# Substitutions in a minibinder against a cupin

The surface covered by this minibinder spanned a helix near the start of the target, a cupin, along with the face and edge of its β-strands and a stretch near its far end. Every structure and binding effect described here was computed, not measured.

Target sequence: MNALTKQFRESIQKVEAGMKEMIAKGEIEDTLPDCTVKHYFTPIDEKYGCCTYAREMTIPKGTLIIGKIHRHEHLNIISKGKVSVSTEFGTKYLEAPCTFISEVGLKRAVIAVEDTIWTTIHLTKGNCEADLADIEEEVIAPSYEALTNNLIEGELL

Starting binder, 67 residues: QTRVEKFREILSKNPVIRDILNLITDNPEDIESFDDDEMERLMDDHPEIFELFLKGKIHYQDGAWIQ

Modelled complex:
């Protein structure tokens, strides 16, 4: 891993921790519940043992999100609005309409510069809202270190 | 007060905002070291983001996956 990648990963984690600390101290406002999430599930496909899960997030203008690390490539659709997205590969502006695939293991700093609707689409073994904790474990890595073990052991979804 | 002066005042009071801006502007150097011309160019390159910061309209949302 090169020095610029290591520097970005350290910096984004520091920012995430700092923002959570400031919210806990009441020094900045937490905008909950201004962001909303809708969940959509297909039935489980019996042959493959998974469903298609769409997570649709509505993000008001001015919201800053430090995203979670994803274990797998997944589809993304921005159907409304515009965001600034910063990753270890630099900063891009994404404006609706756009559809793209996220790379494995990226942690993103996102600012909604307009009211935005951003949907991620995953293959998951769980297929209802009661399964969301298990689904999070399937699709989210708790750390960069967790990725190397899961990628080697990966299951077909 | 100029927009650069306003912005330096914001940065002086909140080091986390400094760190956020370094991330989102692809700036490997500390933006506090920028002279006024460099700051103006940075703001011009990201007008929508700096407008939100200068007006105090940035709000943090925890990236929690489950709501």

Each candidate was made from the current lead, initially the starting binder, and compared with it.

## Gln61Ala

The predicted effect of Gln61Ala was stronger binding, and this candidate became the current lead. On the binder's strand, alanine kept the backbone hydrogen bond to target Leu64 and contact with Leu32, but gave up Cys35 and Ile65. Its neighbors gained contacts with target Ile28 and Asp30, suggesting that a small side chain let the strand settle better.

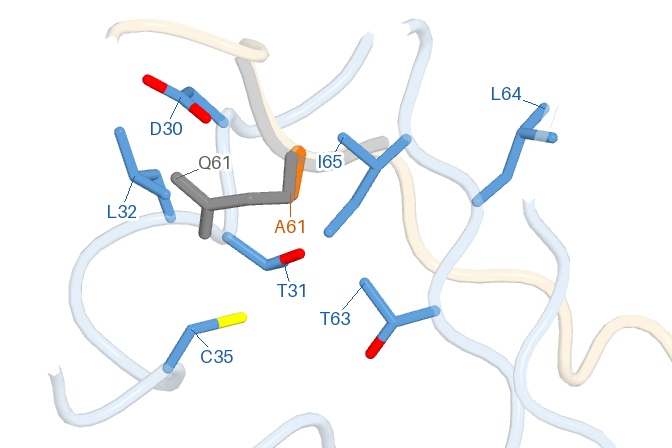
Gln61Ala beside target Leu32, Cys35 and Leu64, with the old side chain gray, the new one orange and target residues blue. Dashes in these pictures mark polar contacts in a single prediction; the description keeps to bonds found in a majority of the models.

## Trp65Val

Modelled with the target, Trp65Val seemed no different as a binder. The loop tryptophan had touched a broad patch including target Tyr53, Arg55 and Ile140, whereas valine only grazed Arg55, Lys68 and Ile140. The contacts did not explain why this loss was tolerated.

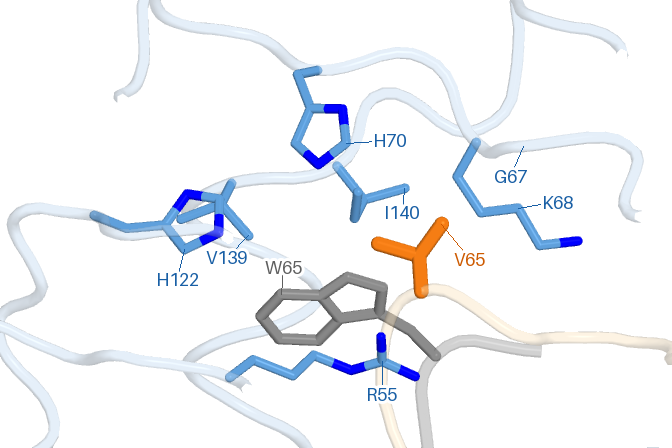
Trp65Val near target Arg55, Lys68 and Ile140.

## Asp62His

The Asp62His candidate was predicted to match the current lead. This loop position lost both a backbone hydrogen bond and a like-charge clash with target Asp30, and met Lys20 instead. These changes may have cancelled out.

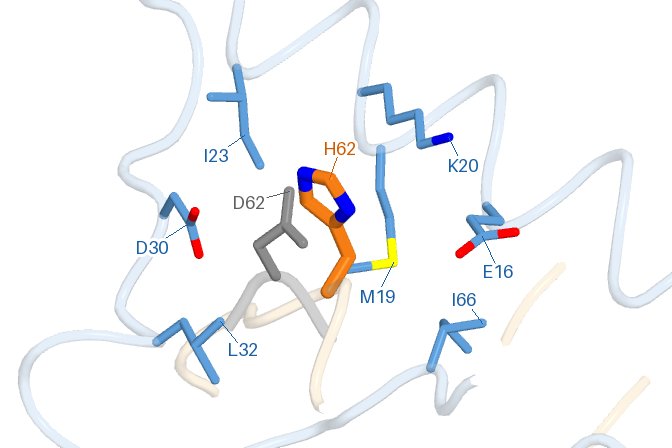
Asp62His near target Lys20 and Asp30.

## Leu52Gln

Leu52Gln was expected to weaken binding greatly. From the binder's fourth helix, leucine had rested against target Lys61, Gly62 and Val113, but glutamine retained only Gly62. A polar amide was probably a poor replacement for hydrocarbon against the valine.

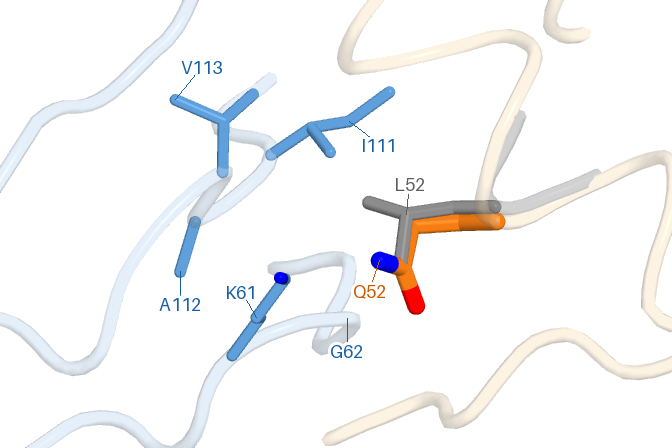
Leu52Gln with target Lys61, Gly62 and Val113.

## Leu23Val

In the model, Leu23Val appeared to bind about equally well. Valine, in the binder's second helix, still reached target Phe8 and Ser11 but not Ile12. The remaining hydrophobic contact apparently sufficed.

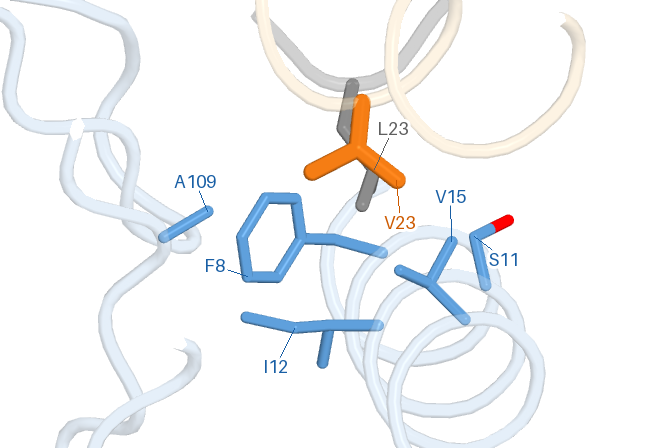
Leu23Val beside target Phe8, Ser11 and Ile12.

## His59Arg

The His59Arg candidate was a stronger predicted binder and became the current lead, carrying Gln61Ala with it. Arginine preserved the strand's backbone hydrogen bonds to target Gly62 and Leu64, while adding contact with Pro60 and a salt bridge to Asp34. Its long, positive side chain plausibly suited that acidic partner, although a new salt bridge from binder Asp62 to target Lys20 may also have helped.

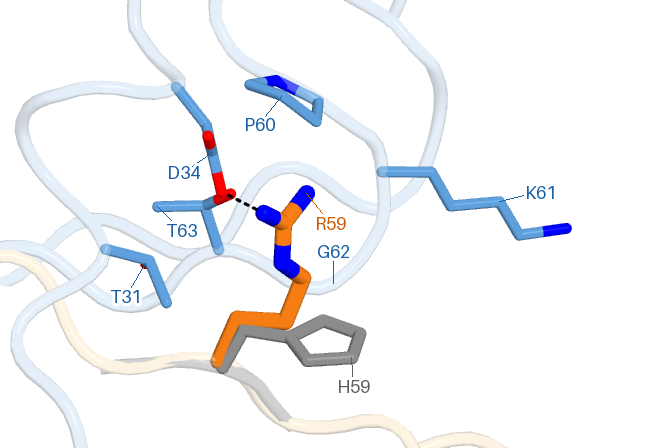
His59Arg with target Thr31, Asp34 and Pro60.

## Tyr60Phe

Tyr60Phe left computed binding essentially unchanged. This strand residue kept its contacts with target Met19 and Ile28 and its backbone bonding to Thr31, and added Leu64. The tyrosine hydroxyl therefore seemed dispensable.

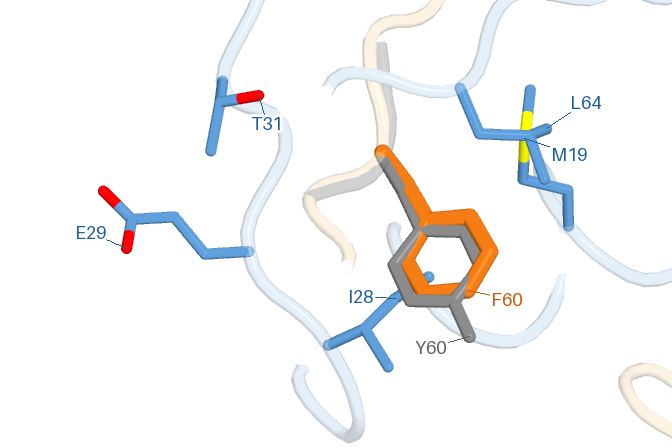
Tyr60Phe among target Met19, Ile28 and Leu64.

## Gln67Leu

The modelled Gln67Leu variant seemed neither stronger nor weaker. At the binder's terminus, glutamine had touched target Trp118; leucine added Ile65, Val110 and a backbone hydrogen bond to Arg108. Extra contacts may count for little on a mobile chain end.

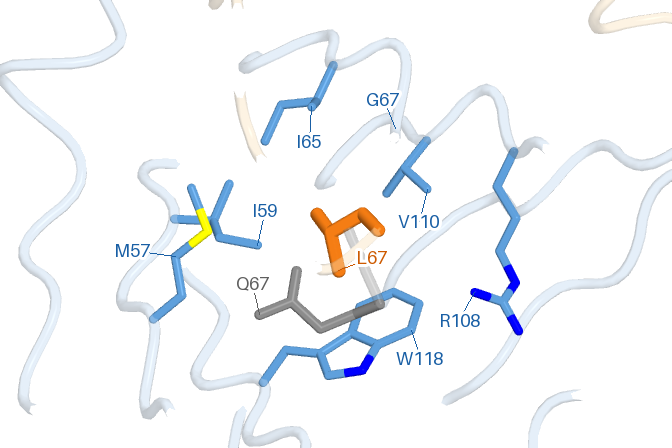
Gln67Leu near target Ile65, Val110 and Trp118.

## Asp26Gln

With Asp26Gln, predicted binding was comparable to the current lead's. The loop aspartate had hydrogen-bonded to target Thr91, whereas the longer glutamine bonded to the backbone of Thr87 and touched Phe8. One polar anchor apparently replaced another.

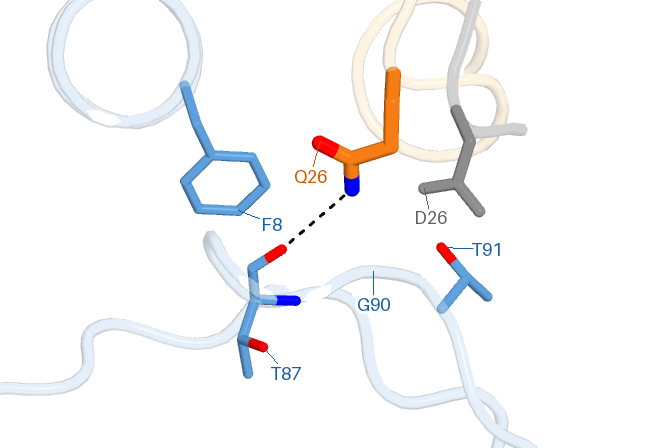
Asp26Gln with target Phe8, Thr87 and Thr91.

## Glu48Ile

Glu48Ile was expected to make little difference to binding. This fourth-helix position stayed against target Val113, losing both its salt bridge to Lys82 and its repulsion from Glu114. Attraction and repulsion may have been roughly balanced.

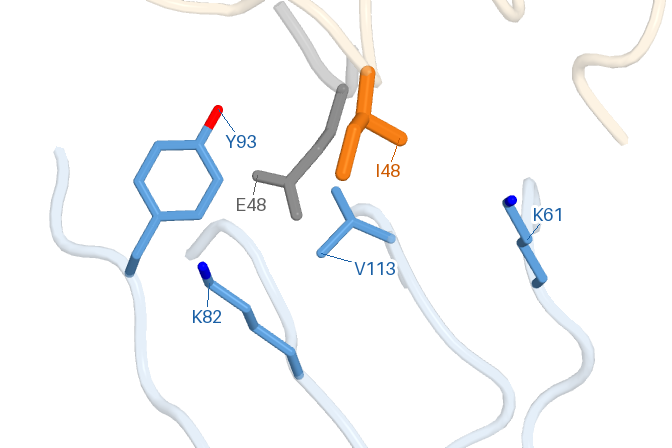
Glu48Ile near target Lys82 and Val113.

## Ile20Ala

In the computed complex, Ile20Ala seemed to bind much as before. Isoleucine in the second helix had leaned on target Val15 and Leu64, which alanine scarcely reached. Nearby binder residues gained contacts with target Met19 and Met22, perhaps compensating.

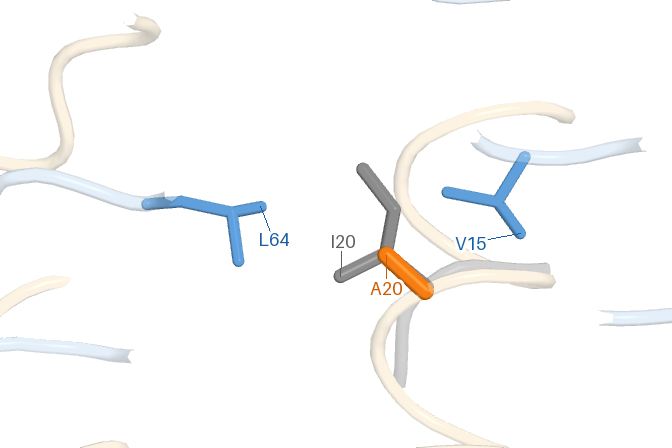
Ile20Ala facing target Val15 and Leu64.

## Ile66Leu

The Ile66Leu candidate was level with the current lead in predicted binding. This loop residue left target Ile65, Val110 and Trp118 for Leu132 and Ala133. Such a move without penalty suggested that the binder's tail had no strongly preferred seat.

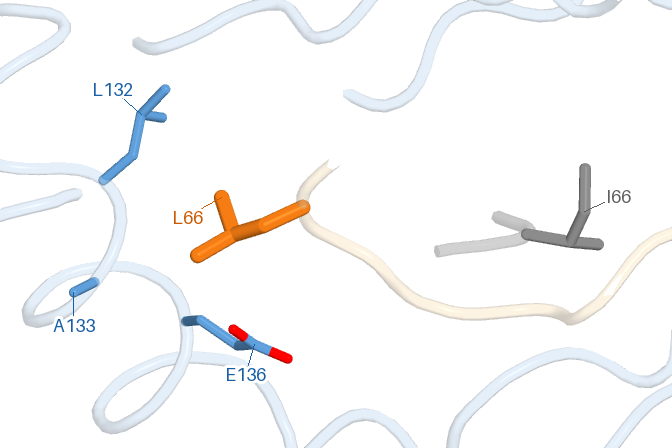
Ile66Leu near target Leu132, Ala133 and Glu136, with the old binder laid onto the new pose.

## Glu48Gln

Glu48Gln had no clear effect on predicted binding. Glutamine stayed against target Val113, replaced the Lys82 salt bridge with a hydrogen bond and removed the like charge near Glu114. As with isoleucine, this helical position seemed not to need a charge.

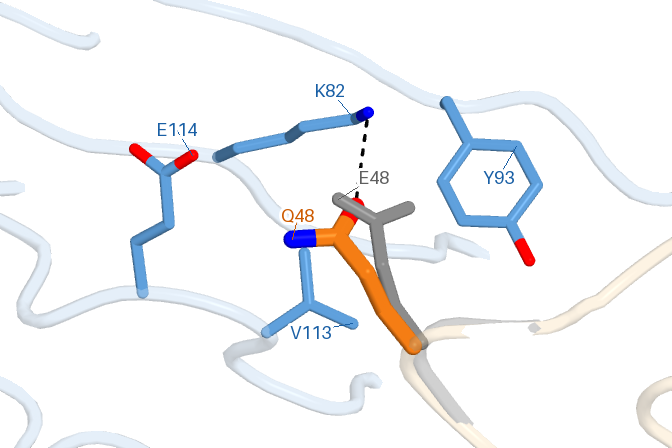
Glu48Gln with target Lys82, Val113 and Glu114.

## Leu52Lys

Modelled in the complex, Leu52Lys appeared to be a far weaker binder. Lysine lost leucine's contacts with target Lys61, Gly62 and Val113 and found no lasting partner. Binder Glu48 also lost its salt bridge, and binder Arg59 its backbone bond to target Gly62. Together with the glutamine result, this implied a need for a nonpolar side chain.

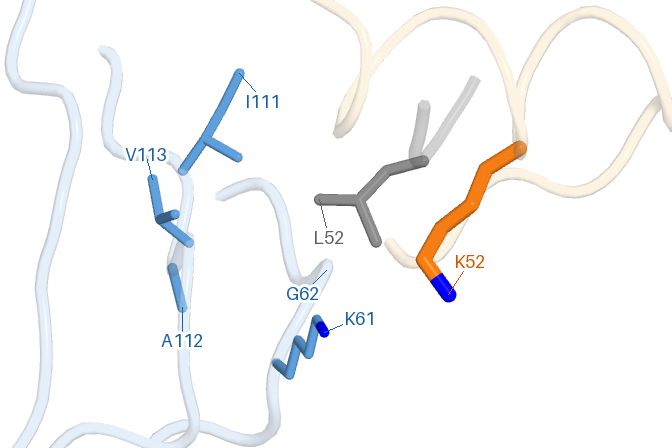
Leu52Lys near target Lys61, Gly62 and Val113.

## Ala61Met

The Ala61Met candidate was a weaker predicted binder than the current lead. Methionine kept alanine's interactions and added target Cys35, Met57, Thr63 and Ile65. More contact is not always a better fit: both methionine and glutamine fared worse than alanine, so bulk probably hindered the seating of the strand.

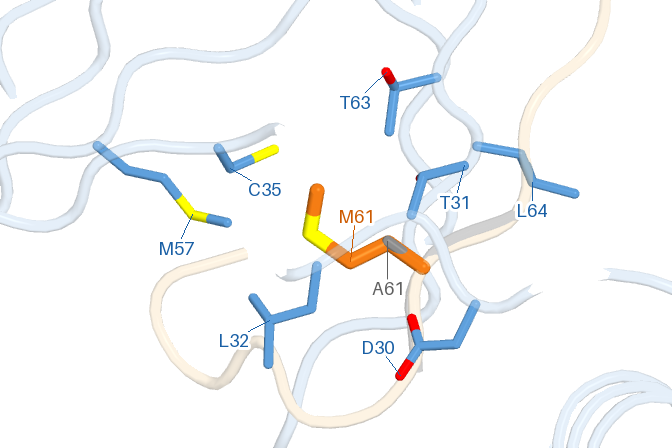
Ala61Met among target Leu32, Cys35, Met57 and Thr63.

## Ile49Trp

The expected effect of Ile49Trp was weaker binding. Isoleucine in the fourth helix had lain against target Ser84, Tyr93 and Ile111. Tryptophan gained a hydrogen bond to target Tyr93 but lost Ser84, and its large, rigid ring may have fitted this strand surface less well.

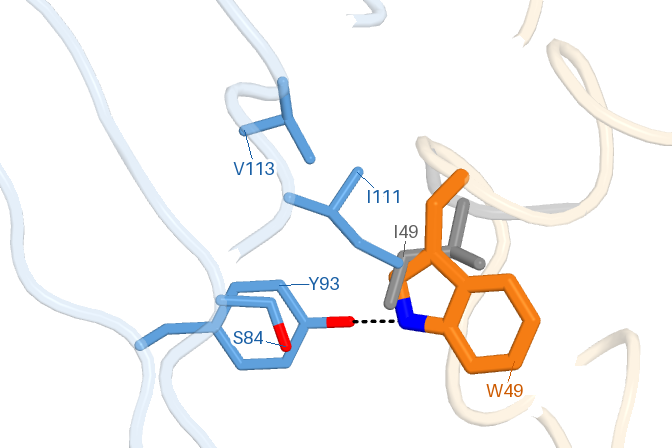
Ile49Trp beside target Ser84, Tyr93 and Ile111.

## Leu23Ile

As modelled, Leu23Ile seemed to bind no differently. Both isomers met target Phe8, Ser11, Ile12 and Val15. Like valine earlier, isoleucine suggested that this helix-to-helix contact accepted several aliphatic shapes.

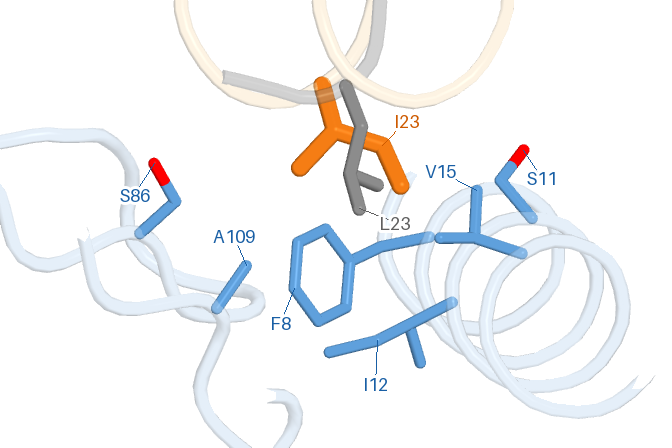
Leu23Ile facing target Phe8, Ser11, Ile12 and Val15.

## The resulting design

The best design overall was His59Arg/Gln61Ala. It was predicted to bind more strongly than the starting binder, and its interface was modelled with confidence.

Final sequence: QTRVEKFREILSKNPVIRDILNLITDNPEDIESFDDDEMERLMDDHPEIFELFLKGKIRYADGAWIQ

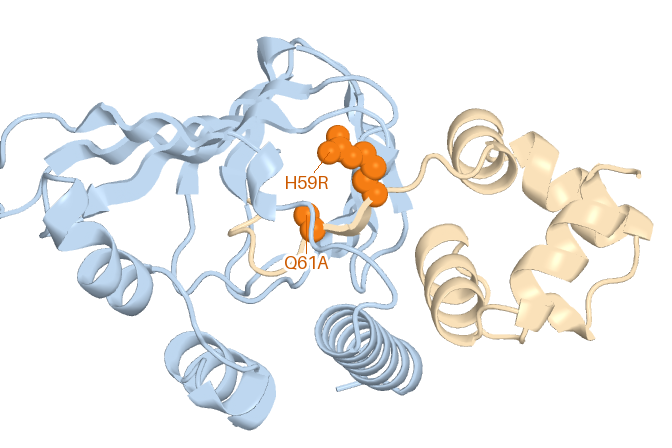
The whole final complex, with the target pale blue, the binder pale orange and the side chains that differ from the start as orange spheres.

## What this target wants from a binder

The predictions favored a binder strand paired through its backbone with target Gly62 and Leu64. On that strand, they preferred arginine at position 59, within reach of target Asp34, and a small alanine at 61. In the binder's fourth helix, they favored aliphatic side chains of moderate size: leucine at 52 against target Val113, and isoleucine at 49 against target Tyr93 and Ile111.

Binder positions 20, 23, 26, 48, 60, 62 and 65 to 67 tolerated the individual substitutions tried, without clear gain. The predicted changes to avoid were added bulk at 49 or 61 and, above all, a polar or charged side chain at 52.